# A nanobody against Flavobacteriales uridine kinase

The target is a uridine kinase from Flavobacteriales, an enzyme that phosphorylates uridine in pyrimidine salvage. The binder is a 114-residue nanobody (VHH).

Target sequence: MEIKTKIIGISGASASGKTSASKKVINSLNQENTLLISQDCYYKNYNHLSFEQRNHQNFDHPDSLDLRLLETHIKSLQTGIAVDQPIYDFSSHLRQNKTNKIFPKKIIIIEGTLIFSQNFLRQLFDMTIYVDLNQKECLERRIIRDFHERGRSKESILDQYQKTVKPMFEKFVLPGKLYADLIIPGIDNDKEITKIIEYLQEI

Starting nanobody: QVQLVESGGGLVQAEGSLRLSCLVSGDTSNARTLGWYRQAPGKQREFVARIFSFGAIDYADSVRGRFTISKDNSKKTLYLQMGSLQPEDTAVYYCRLITTDLYWGQGTQVTVSS

The two are predicted to dock like this:
């Protein structure tokens, strides 16, 4: 019996709990058989631009991401071929010269806000999960995260939210909920996570 | 292109049974998940049951133990066997297929009288 690699997509708004949910799923599975790939590694490398020019990019638009490279890497991993995953520095908005070599696994979890926005990515998933949290709570959690973890002022976070994050969410992220096999809450989701683990262990 | 056609709806008394069918036609090479949803008047469409491509089955809590989802690949048909029906099960029932895109049937009316 041939064991086929399963590709699981986990999406949702920024700060919706999608990364936490992804980690809960992978930590409950055999680590030798599972791989987590973050969309955030695949931002385009604008190393020909100044920092100011890079800082003004719309990072919430699909065009800011090298989603074709992500597609290529997923397909290579599905066929047993290791890939060199980019390492992205959010403080400088640049890819590092160093990459992270990642290897094929039986279960690959792809997490990101925009992974359901593109048809060519959606066709790769065996299961799609949308992590749902109301936008007020997402904004509150984003303020805390970006202030403490990314060194951004609250005023800058709110300005970016209104100008780019919210409009891009409505246009590109929210429709992904319609394509999802499962919709789970961003918090208090242990019951839903347990069911997901059971589905994956039946493979 | 893919087409989904539901049948088997109707009027049934409370505690009765009904079997819905959904015929799937067209290109299903990328089929991932088949399922049943329902929409009562004035309410949002809600999940009932689904079968993932890898064989796992999931039910809404409100129907677990009363409804059974199944499929017959040779007939390209998805089924929903509904037992112990209650008036709150009254809705239009929709077949849903997820591939790279999302497909819905036109729906079949189920009415459970008290």
């Amino acid at each position: 019996m041939e064991i086929k690699t399963k590709i699981i997509g986990i999406s949702g708004a920024s700060a919706s709990g999608k990364t936490s949910a992804s980690k809960k799923v992978i930590n409950s599975l055999n680590q030798e058989n599972t791989l987590l790939i973050s969309q955030d590694c695949y931002y385009k490398n604008y190393n020909h631009l100044s920092f100011e020019q890079r800082n003004h990019q719309n990072f919430d638009h699909p065009d800011s991401l090298d989603l074709r490279l992500l597609e290529t890497h997923i397909k290579s991993l599905q066929t047993g071929i290791a890939v060199d995953q980019p390492i992205y520095d959010f403080s400088s908005h640049l890819r590092q010269n160093k990459t992270n070599k990642i290897f094929p696994k039986k279960i690959i979890i792809i997490e990101g806000t925009l992974i359901f926005s593109q048809n060519f990515l959606r066709q790769l998933f065996d299961m799609t999960i949308y992590v749902d949290l109301n936008q007020k709570e997402c904004l509150e959690r984003r303020i805390i995260r970006d202030f403490h973890e990314r060194g951004r002022s609250k005023e800058s976070i709110l300005d970016q939210y209104q100008k780019t994050v919210k409009p891009m969410f409505e246009k590109f992220v929210l429709p992904g909920k319609l394509y999802a096999d499962l919709i789970i809450p961003g918090i208090d989701n242990d019951k839903e996570i347990t069911k997901i683990i059971e589905y994956l262990q039946e493979i | 292109q893919v087409q989904l056609v539901e049948s088997g709806g109707g009027l049934v008394q409370a505690e009765g049974s009904l079997r819905l069918s959904c015929l799937v036609s067209g290109d299903t090479s990328n089929a991932r998940t088949l399922g049943w949803y329902r929409q009562a008047p004035g309410k949002q469409r809600e999940f009932v049951a689904r079968i993932f491509s890898f064989g796992a089955i999931d039910y809404a809590d409100s129907v677990r133990g009363r409804f059974t989802i199944s499929k017959d690949n040779s007939k390209k048909t998805l089924y929903l066997q509904m037992g112990s029906l209650q008036p709150e099960d009254t809705a239009v029932y929709y077949c849903r297929l997820i591939t790279t895109d999302l497909y819905w049937g036109q729906g079949t009316q189920v009415t459970v009288s008290s």

The site spans helical residues (Asn119, Arg122, Gln123, Leu178, Tyr179 and several from Lys191 to Glu202), strand residues (Lys6, Met127, Thr128, Leu182) and loop residues such as Asp126 and Asp181. Numbering is sequential along each chain and follows no antibody scheme.

All structures and effects on binding here are a model's predictions, plausible but never measured. Each mutant is made from, and compared with, the best design so far, called the incumbent. Replacements are always in the nanobody.

## CDR3 and CDR1 along the target's backbone

R96D reverses the charge of Arg96 in CDR3, which hydrogen-bonds to the backbone of the target's Leu178. Predicted binding stays about level, and the starting design remains the incumbent. Asp96 has no lasting hold on the target, and the nanobody's Ile98 and Leu102 lose some contact while its Arg32, Thr33 and Thr100 add some. The bond to Leu178 seems dispensable in this setting.

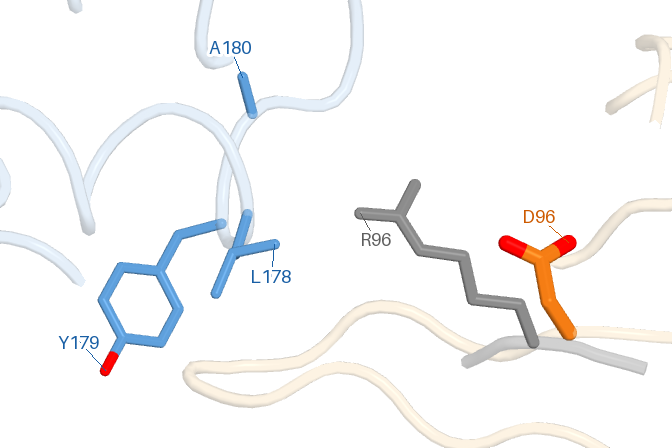
R96D beside the target's Leu178, Tyr179 and Ala180, with the old side chain in gray, the new one in orange and target residues in blue. Here and below, any dashes link polar atoms that lie close in one sampled model; only those that persist from model to model count as bonds in the text.

The next mutant pairs R32V with I98H. Arg32 in CDR1 lies against the target's Asp126, hydrogen-bonds to Thr128 and the Tyr179 backbone, and forms a salt bridge with Asp181, which the nanobody's Ile98 also touches. The result is a predicted loss, and the pair is dropped. The model cannot place this mutant reliably. Valine has neither the reach nor the charge of arginine, a likely cause, though His98 may share the blame.

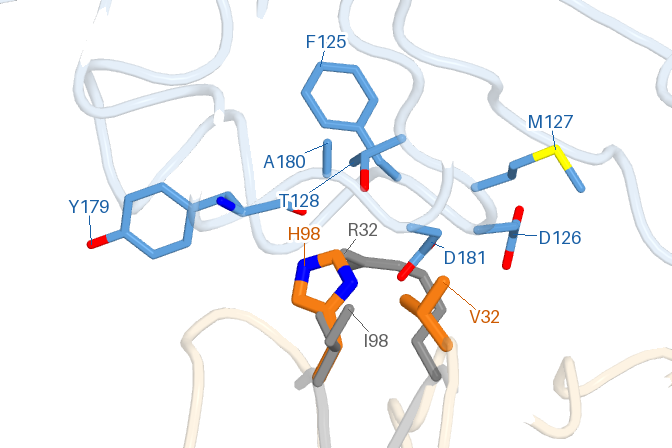
R32V and I98H near the target's Asp126, Thr128, Tyr179 and Asp181.

T100E replaces a CDR3 threonine that rests against the target's Gln123 and hydrogen-bonds through its backbone to Arg122. This brings a predicted gain, and the mutant becomes the incumbent. Glu100 keeps the backbone bond and lies along Asn119, Arg122 and Gln123, while the nanobody's Arg32 adds a bond to the Arg122 backbone. No salt bridge appears for the glutamate, so the benefit may come from how the loop sits against the helix without threonine's branched side chain.

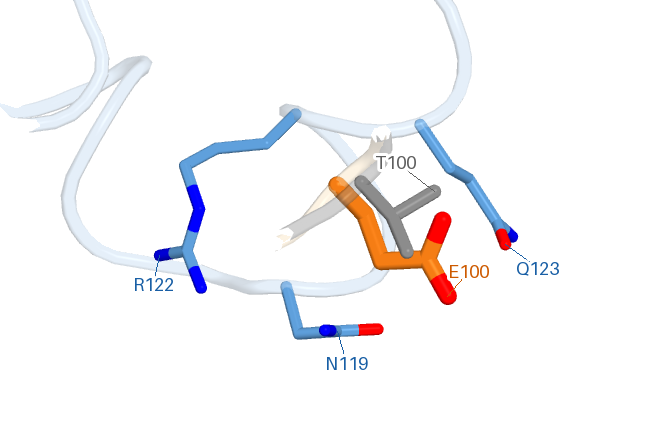
T100E with the target's Asn119, Arg122 and Gln123.

Y59G and R96H come together, removing a CDR2 tyrosine that only grazes the target's Lys195 and the arginine that bonds to Leu178. Neither gain nor loss is predicted, so the incumbent stands. Neither new residue keeps a target contact. The salt bridge from framework Asp61 to the target's Lys191 also goes, as do the contacts of Phe52 with Met127 and of Ile98 with Asp181. As with R96D, the interface appears to manage without Arg96.

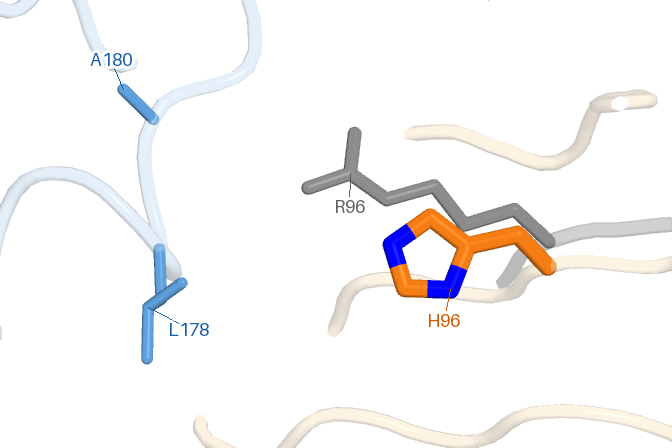
R96H next to the target's Leu178 and Ala180.

T99S removes a methyl group from a CDR3 residue with no consistent target contact. The prediction hardly moves, and Thr99 stays. Ser99 is just as detached, and the only addition is closer contact between the nanobody's Thr33 and the target's Asp181. A conservative replacement away from the target presumably has little to act on.

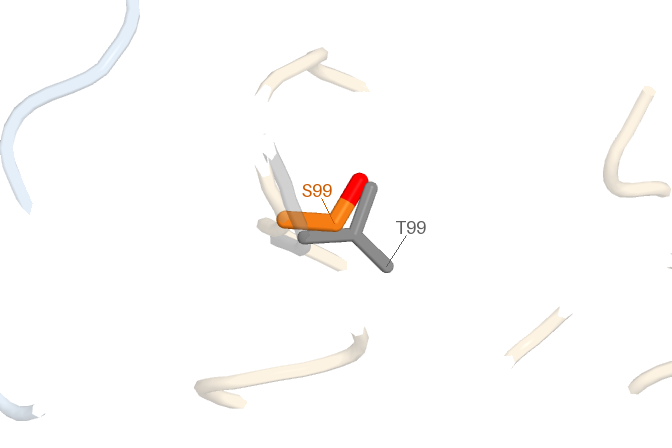
T99S, with no target residue close enough to be drawn.

## The CDR2 face and neighboring CDR1

F52L shrinks a CDR2 phenylalanine that sits among the target's Met127, Asp181, Leu182 and Tyr199. Modelled binding is essentially unchanged, and the replacement is not kept. Of those partners Leu52 reaches only Tyr199, but the nanobody's Ser53 now hydrogen-bonds to the backbone of the target's Asp126. That bond may offset the lost packing, and the aromatic ring itself looks optional.

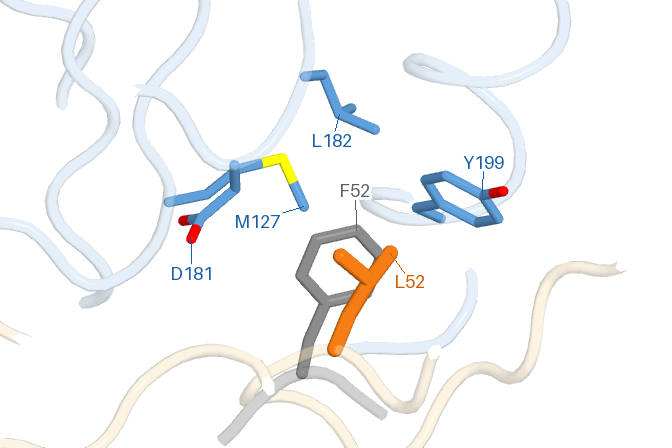
F52L among the target's Met127, Asp181, Leu182 and Tyr199.

R50I and F54N alter the same loop. Arg50 hydrogen-bonds to the backbone of the target's Asp181, and Phe54 covers Met127, Tyr199 and Ile203. A large predicted loss follows, and both are discarded. No trustworthy complex emerges to inspect. Isoleucine's side chain cannot donate a hydrogen bond, and asparagine is a small, polar cover for a greasy patch, so either could be responsible.

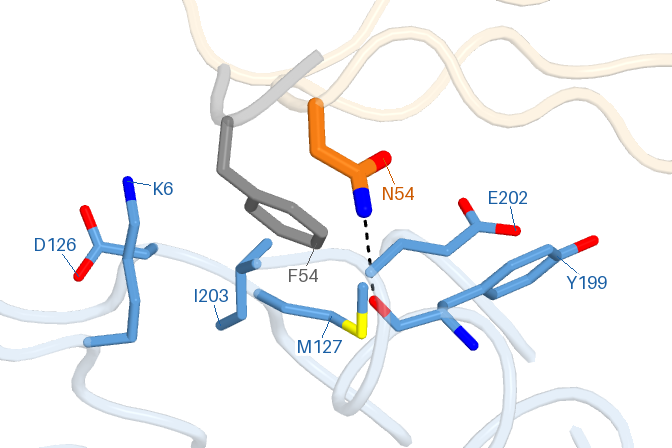
F54N near the target's Met127, Tyr199 and Ile203.

R32Y changes CDR1 alone. In the incumbent, Arg32 bonds to the backbone of the target's Arg122, lies against Asp126 and Thr128, and pairs with Asp181. The predicted loss is large, so the arginine stays. The mutant's position on the target is left uncertain. Because nothing else changes, this result isolates position 32: the acidic, backbone-lined spot probably needs a flexible, positive hydrogen-bond donor, which neither tyrosine nor the earlier valine supplies.

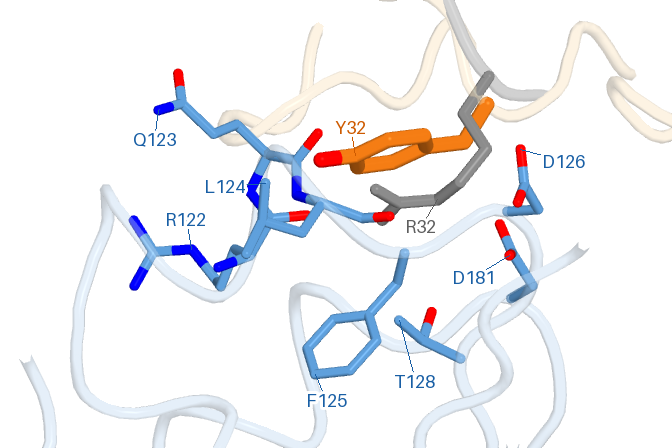
R32Y, laid onto the earlier design's pose, near the target's Arg122, Asp126, Thr128 and Asp181.

Back in CDR2, F52M accompanies A56F. Phe52 touches the target's Met127, Asp181, Leu182 and Tyr199, and Ala56 touches Tyr199. The two designs come out about even in predicted binding, leaving the incumbent in place. Met52 retains Leu182 and Tyr199, Phe56 spans Tyr199 and Glu202, and the Ser53 bond to Asp126 appears again. However, the nanobody's Asp58 loses its hold on Tyr199, and Ile98 parts from Asp181. The bulky ring at 56 may simply trade one set of contacts for another.

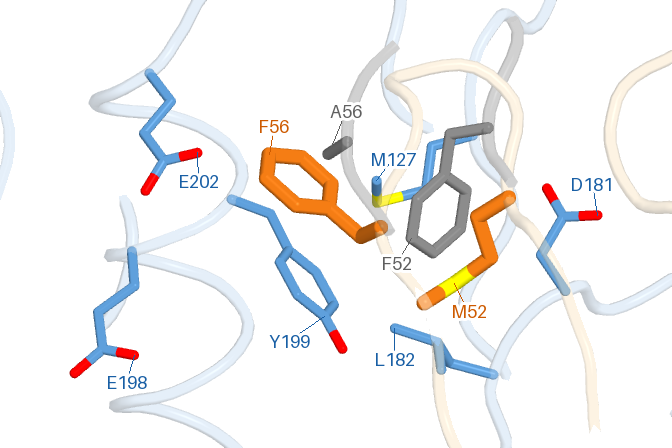
F52M and A56F with the target's Met127, Leu182, Tyr199 and Glu202.

## The helices flanking the site

L102I swaps isomers at a CDR3 position that, in the incumbent, only brushes the target's Leu178 and Tyr179. It makes no real difference to the prediction, and Leu102 is retained. Ile102 sits more snugly against both residues, so either aliphatic shape seems to suit this spot.

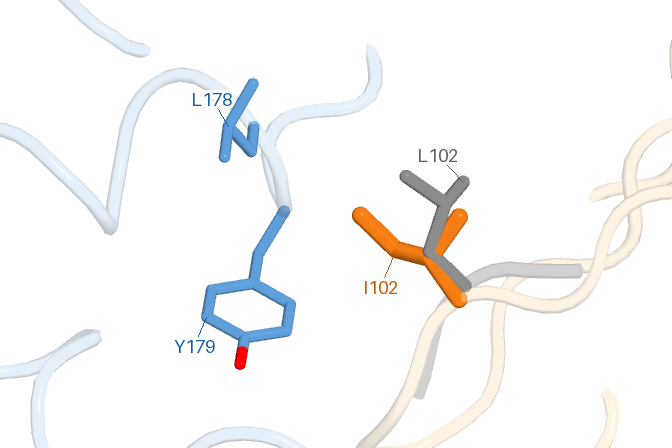
L102I against the target's Leu178 and Tyr179.

D58Y and D101P each remove an aspartate. Asp58 in CDR2 forms a salt bridge with the target's Lys195 and both touches and hydrogen-bonds to Tyr199, while Asp101 in CDR3 skims Asn119, Arg122 and Tyr179. The pair is set aside after a large predicted loss. The model finds no dependable binding arrangement. Tyrosine gives up the charge pairing with Lys195 and proline may distort CDR3, but the two effects cannot be separated.

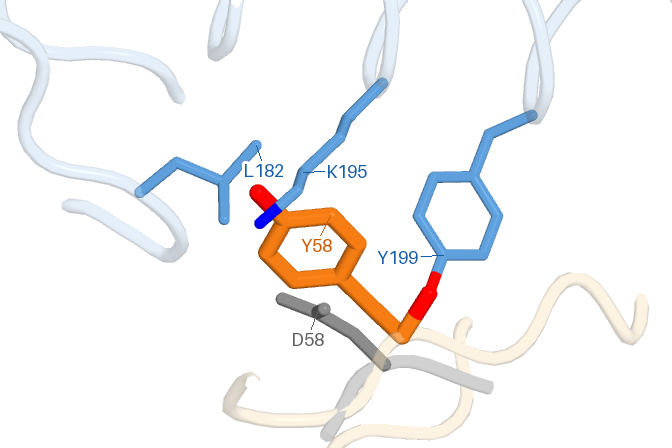
D58Y beside the target's Leu182, Lys195 and Tyr199.

A56V enlarges the alanine that touches the target's Tyr199, and E100G removes the side chain lying along Asn119, Arg122 and Gln123. Together they give a predicted gain and form the new incumbent. Val56 reaches both Tyr199 and Glu202, although Phe54 slips off Tyr199. The Gly100 backbone hydrogen-bonds to both Asn119 and Arg122, the nanobody's Asp101 bonds to Asn119, and its Arg96 bonds to the backbone of the target's Ala180. Glycine may let CDR3 settle closer while valine adds modest packing, but neither can be credited alone.

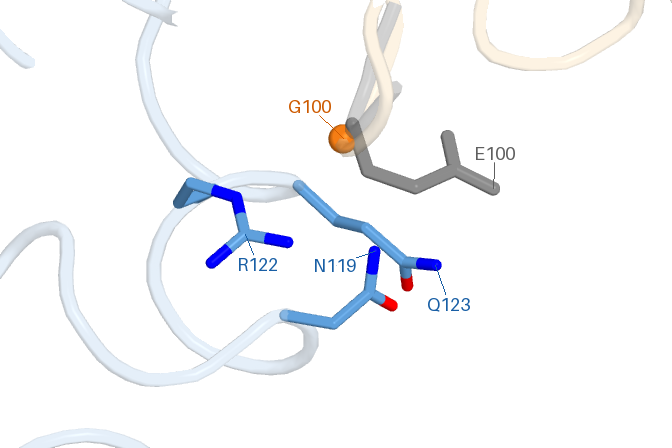
E100G with the target's Asn119, Arg122 and Gln123.

T33S and D58N are both conservative. Thr33 in CDR1 touches and hydrogen-bonds to the target's Asp181, and Asp58 holds Lys195 and Tyr199. The model predicts a loss, and the incumbent is kept. Ser33 preserves its hydrogen bond but not its packing, and Asn58 keeps Tyr199 but has no salt bridge to Lys195. Phe52 also leaves Tyr199, and Ile98 leaves Asp181. The missing negative charge is a plausible cause, though it is not tested by itself.

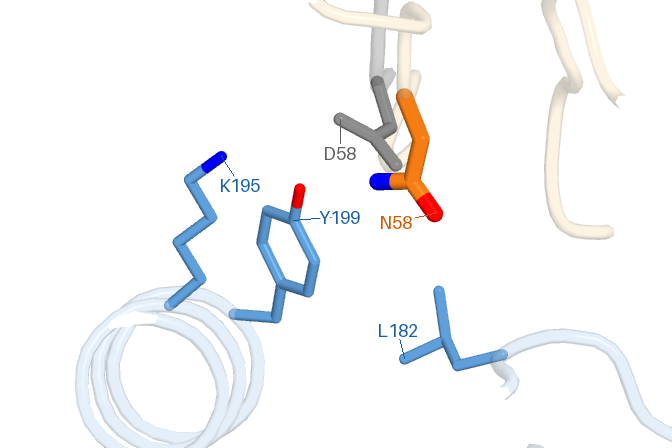
D58N near the target's Leu182, Lys195 and Tyr199.

T99S returns, now with G100T. Thr99 makes only glancing contact with the target's Arg122, and the Gly100 backbone bonds to Asn119 and Arg122. This mutant shows a predicted loss and is not carried forward. Ser99 is out of contact, and Thr100 touches Asn119 but keeps only the backbone bond to Arg122. The Asp101–Asn119 and Arg96–Ala180 bonds disappear, along with Leu102's contact with Tyr179. Since T99S alone was neutral earlier, threonine at 100 is the likelier cause, perhaps because its branching hinders the loop's fit.

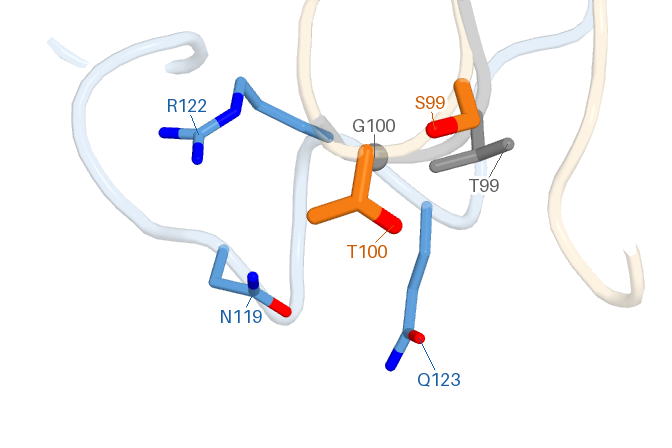
G100T and T99S by the target's Asn119, Arg122 and Gln123.

## Around the target's Asp181

T33S is now combined with I98A, trimming two side chains that press on the target's Asp181, with Thr33 also hydrogen-bonding to it. The outcome is a predicted gain, and this mutant takes over as incumbent. Ser33 keeps the hydrogen bond, and Ala98 scarcely reaches the aspartate. The nanobody's Arg32 and Arg50 close in on Asp181, and Phe54 meets the target's Lys6, while Phe52 loses Tyr199. Smaller neighbors may give the arginines better access. Ser33 has appeared in both a loss and a gain, so the benefit belongs to this pair as tested.

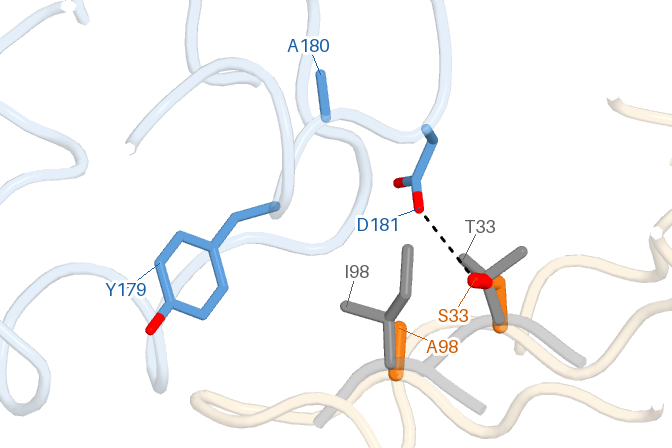
T33S and I98A around the target's Tyr179, Ala180 and Asp181.

R50H and F52K replace an arginine that lies against the target's Asp181 and bonds to its backbone, and a phenylalanine that touches Met127 and Asp181. Here the prediction is a large loss, and the incumbent holds. The mutant cannot be positioned with any certainty. Histidine may be too short for the backbone bond, and lysine puts a charge where only nonpolar side chains have been tolerated. Either or both could account for the result.

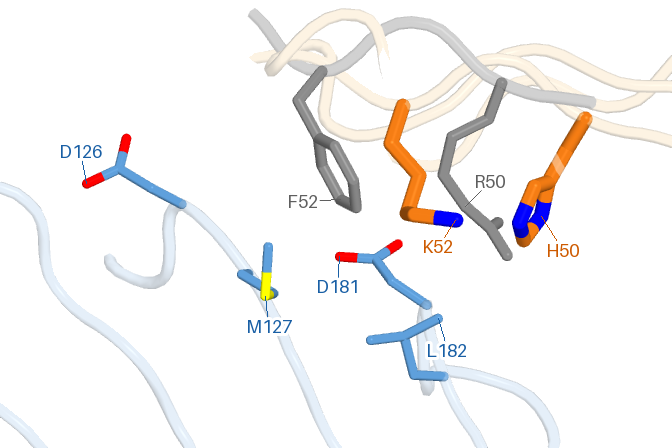
F52K and R50H near the target's Asp126, Met127, Asp181 and Leu182.

## The resulting interface

The best design overall is the incumbent formed by T33S and I98A. It differs from the start by T33S, A56V, I98A and T100G, the last reached by way of glutamate. Its predicted gain over the start is large, and its interface is modelled with confidence.

Final nanobody: QVQLVESGGGLVQAEGSLRLSCLVSGDTSNARSLGWYRQAPGKQREFVARIFSFGVIDYADSVRGRFTISKDNSKKTLYLQMGSLQPEDTAVYYCRLATGDLYWGQGTQVTVSS

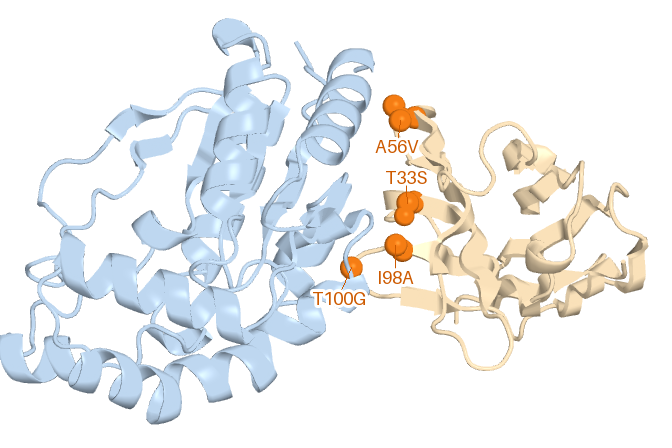
The whole final complex, with the target in pale blue, the nanobody in pale orange and the side chains that differ from the start as orange spheres.

The predictions favor a binder that surrounds the target's Asp181 with positive charge and hydrogen-bond donors. Arg32 has the clearest support, pairing with Asp181 while bonding to Thr128 and the Tyr179 backbone. Arg50 bonds to the Asp181 backbone, and small residues at 33 and 98 work well together beside it. Arg96 also pairs with Asp181 in the final model, though it was replaceable in earlier designs.

On the patch formed by the target's Met127, Tyr199 and Ile203, the predictions favor nonpolar side chains: phenylalanine, leucine or methionine at 52, phenylalanine at 54 and valine at 56. Aspartate is preferred at 58, near the target's Lys195 and Tyr199. In CDR3, they favor glycine at 100 for backbone bonds to Asn119 and Arg122, aspartate at 101 to engage the same two residues, and leucine or isoleucine at 102 against Leu178 and Tyr179.

They argue most directly against giving up Arg32 or placing threonine at 100. Removing Arg50 or Asp58, putting polar residues at 52 or 54, and introducing histidine at 98 or proline at 101 also accompany predicted losses, although each of these is seen only alongside a second replacement.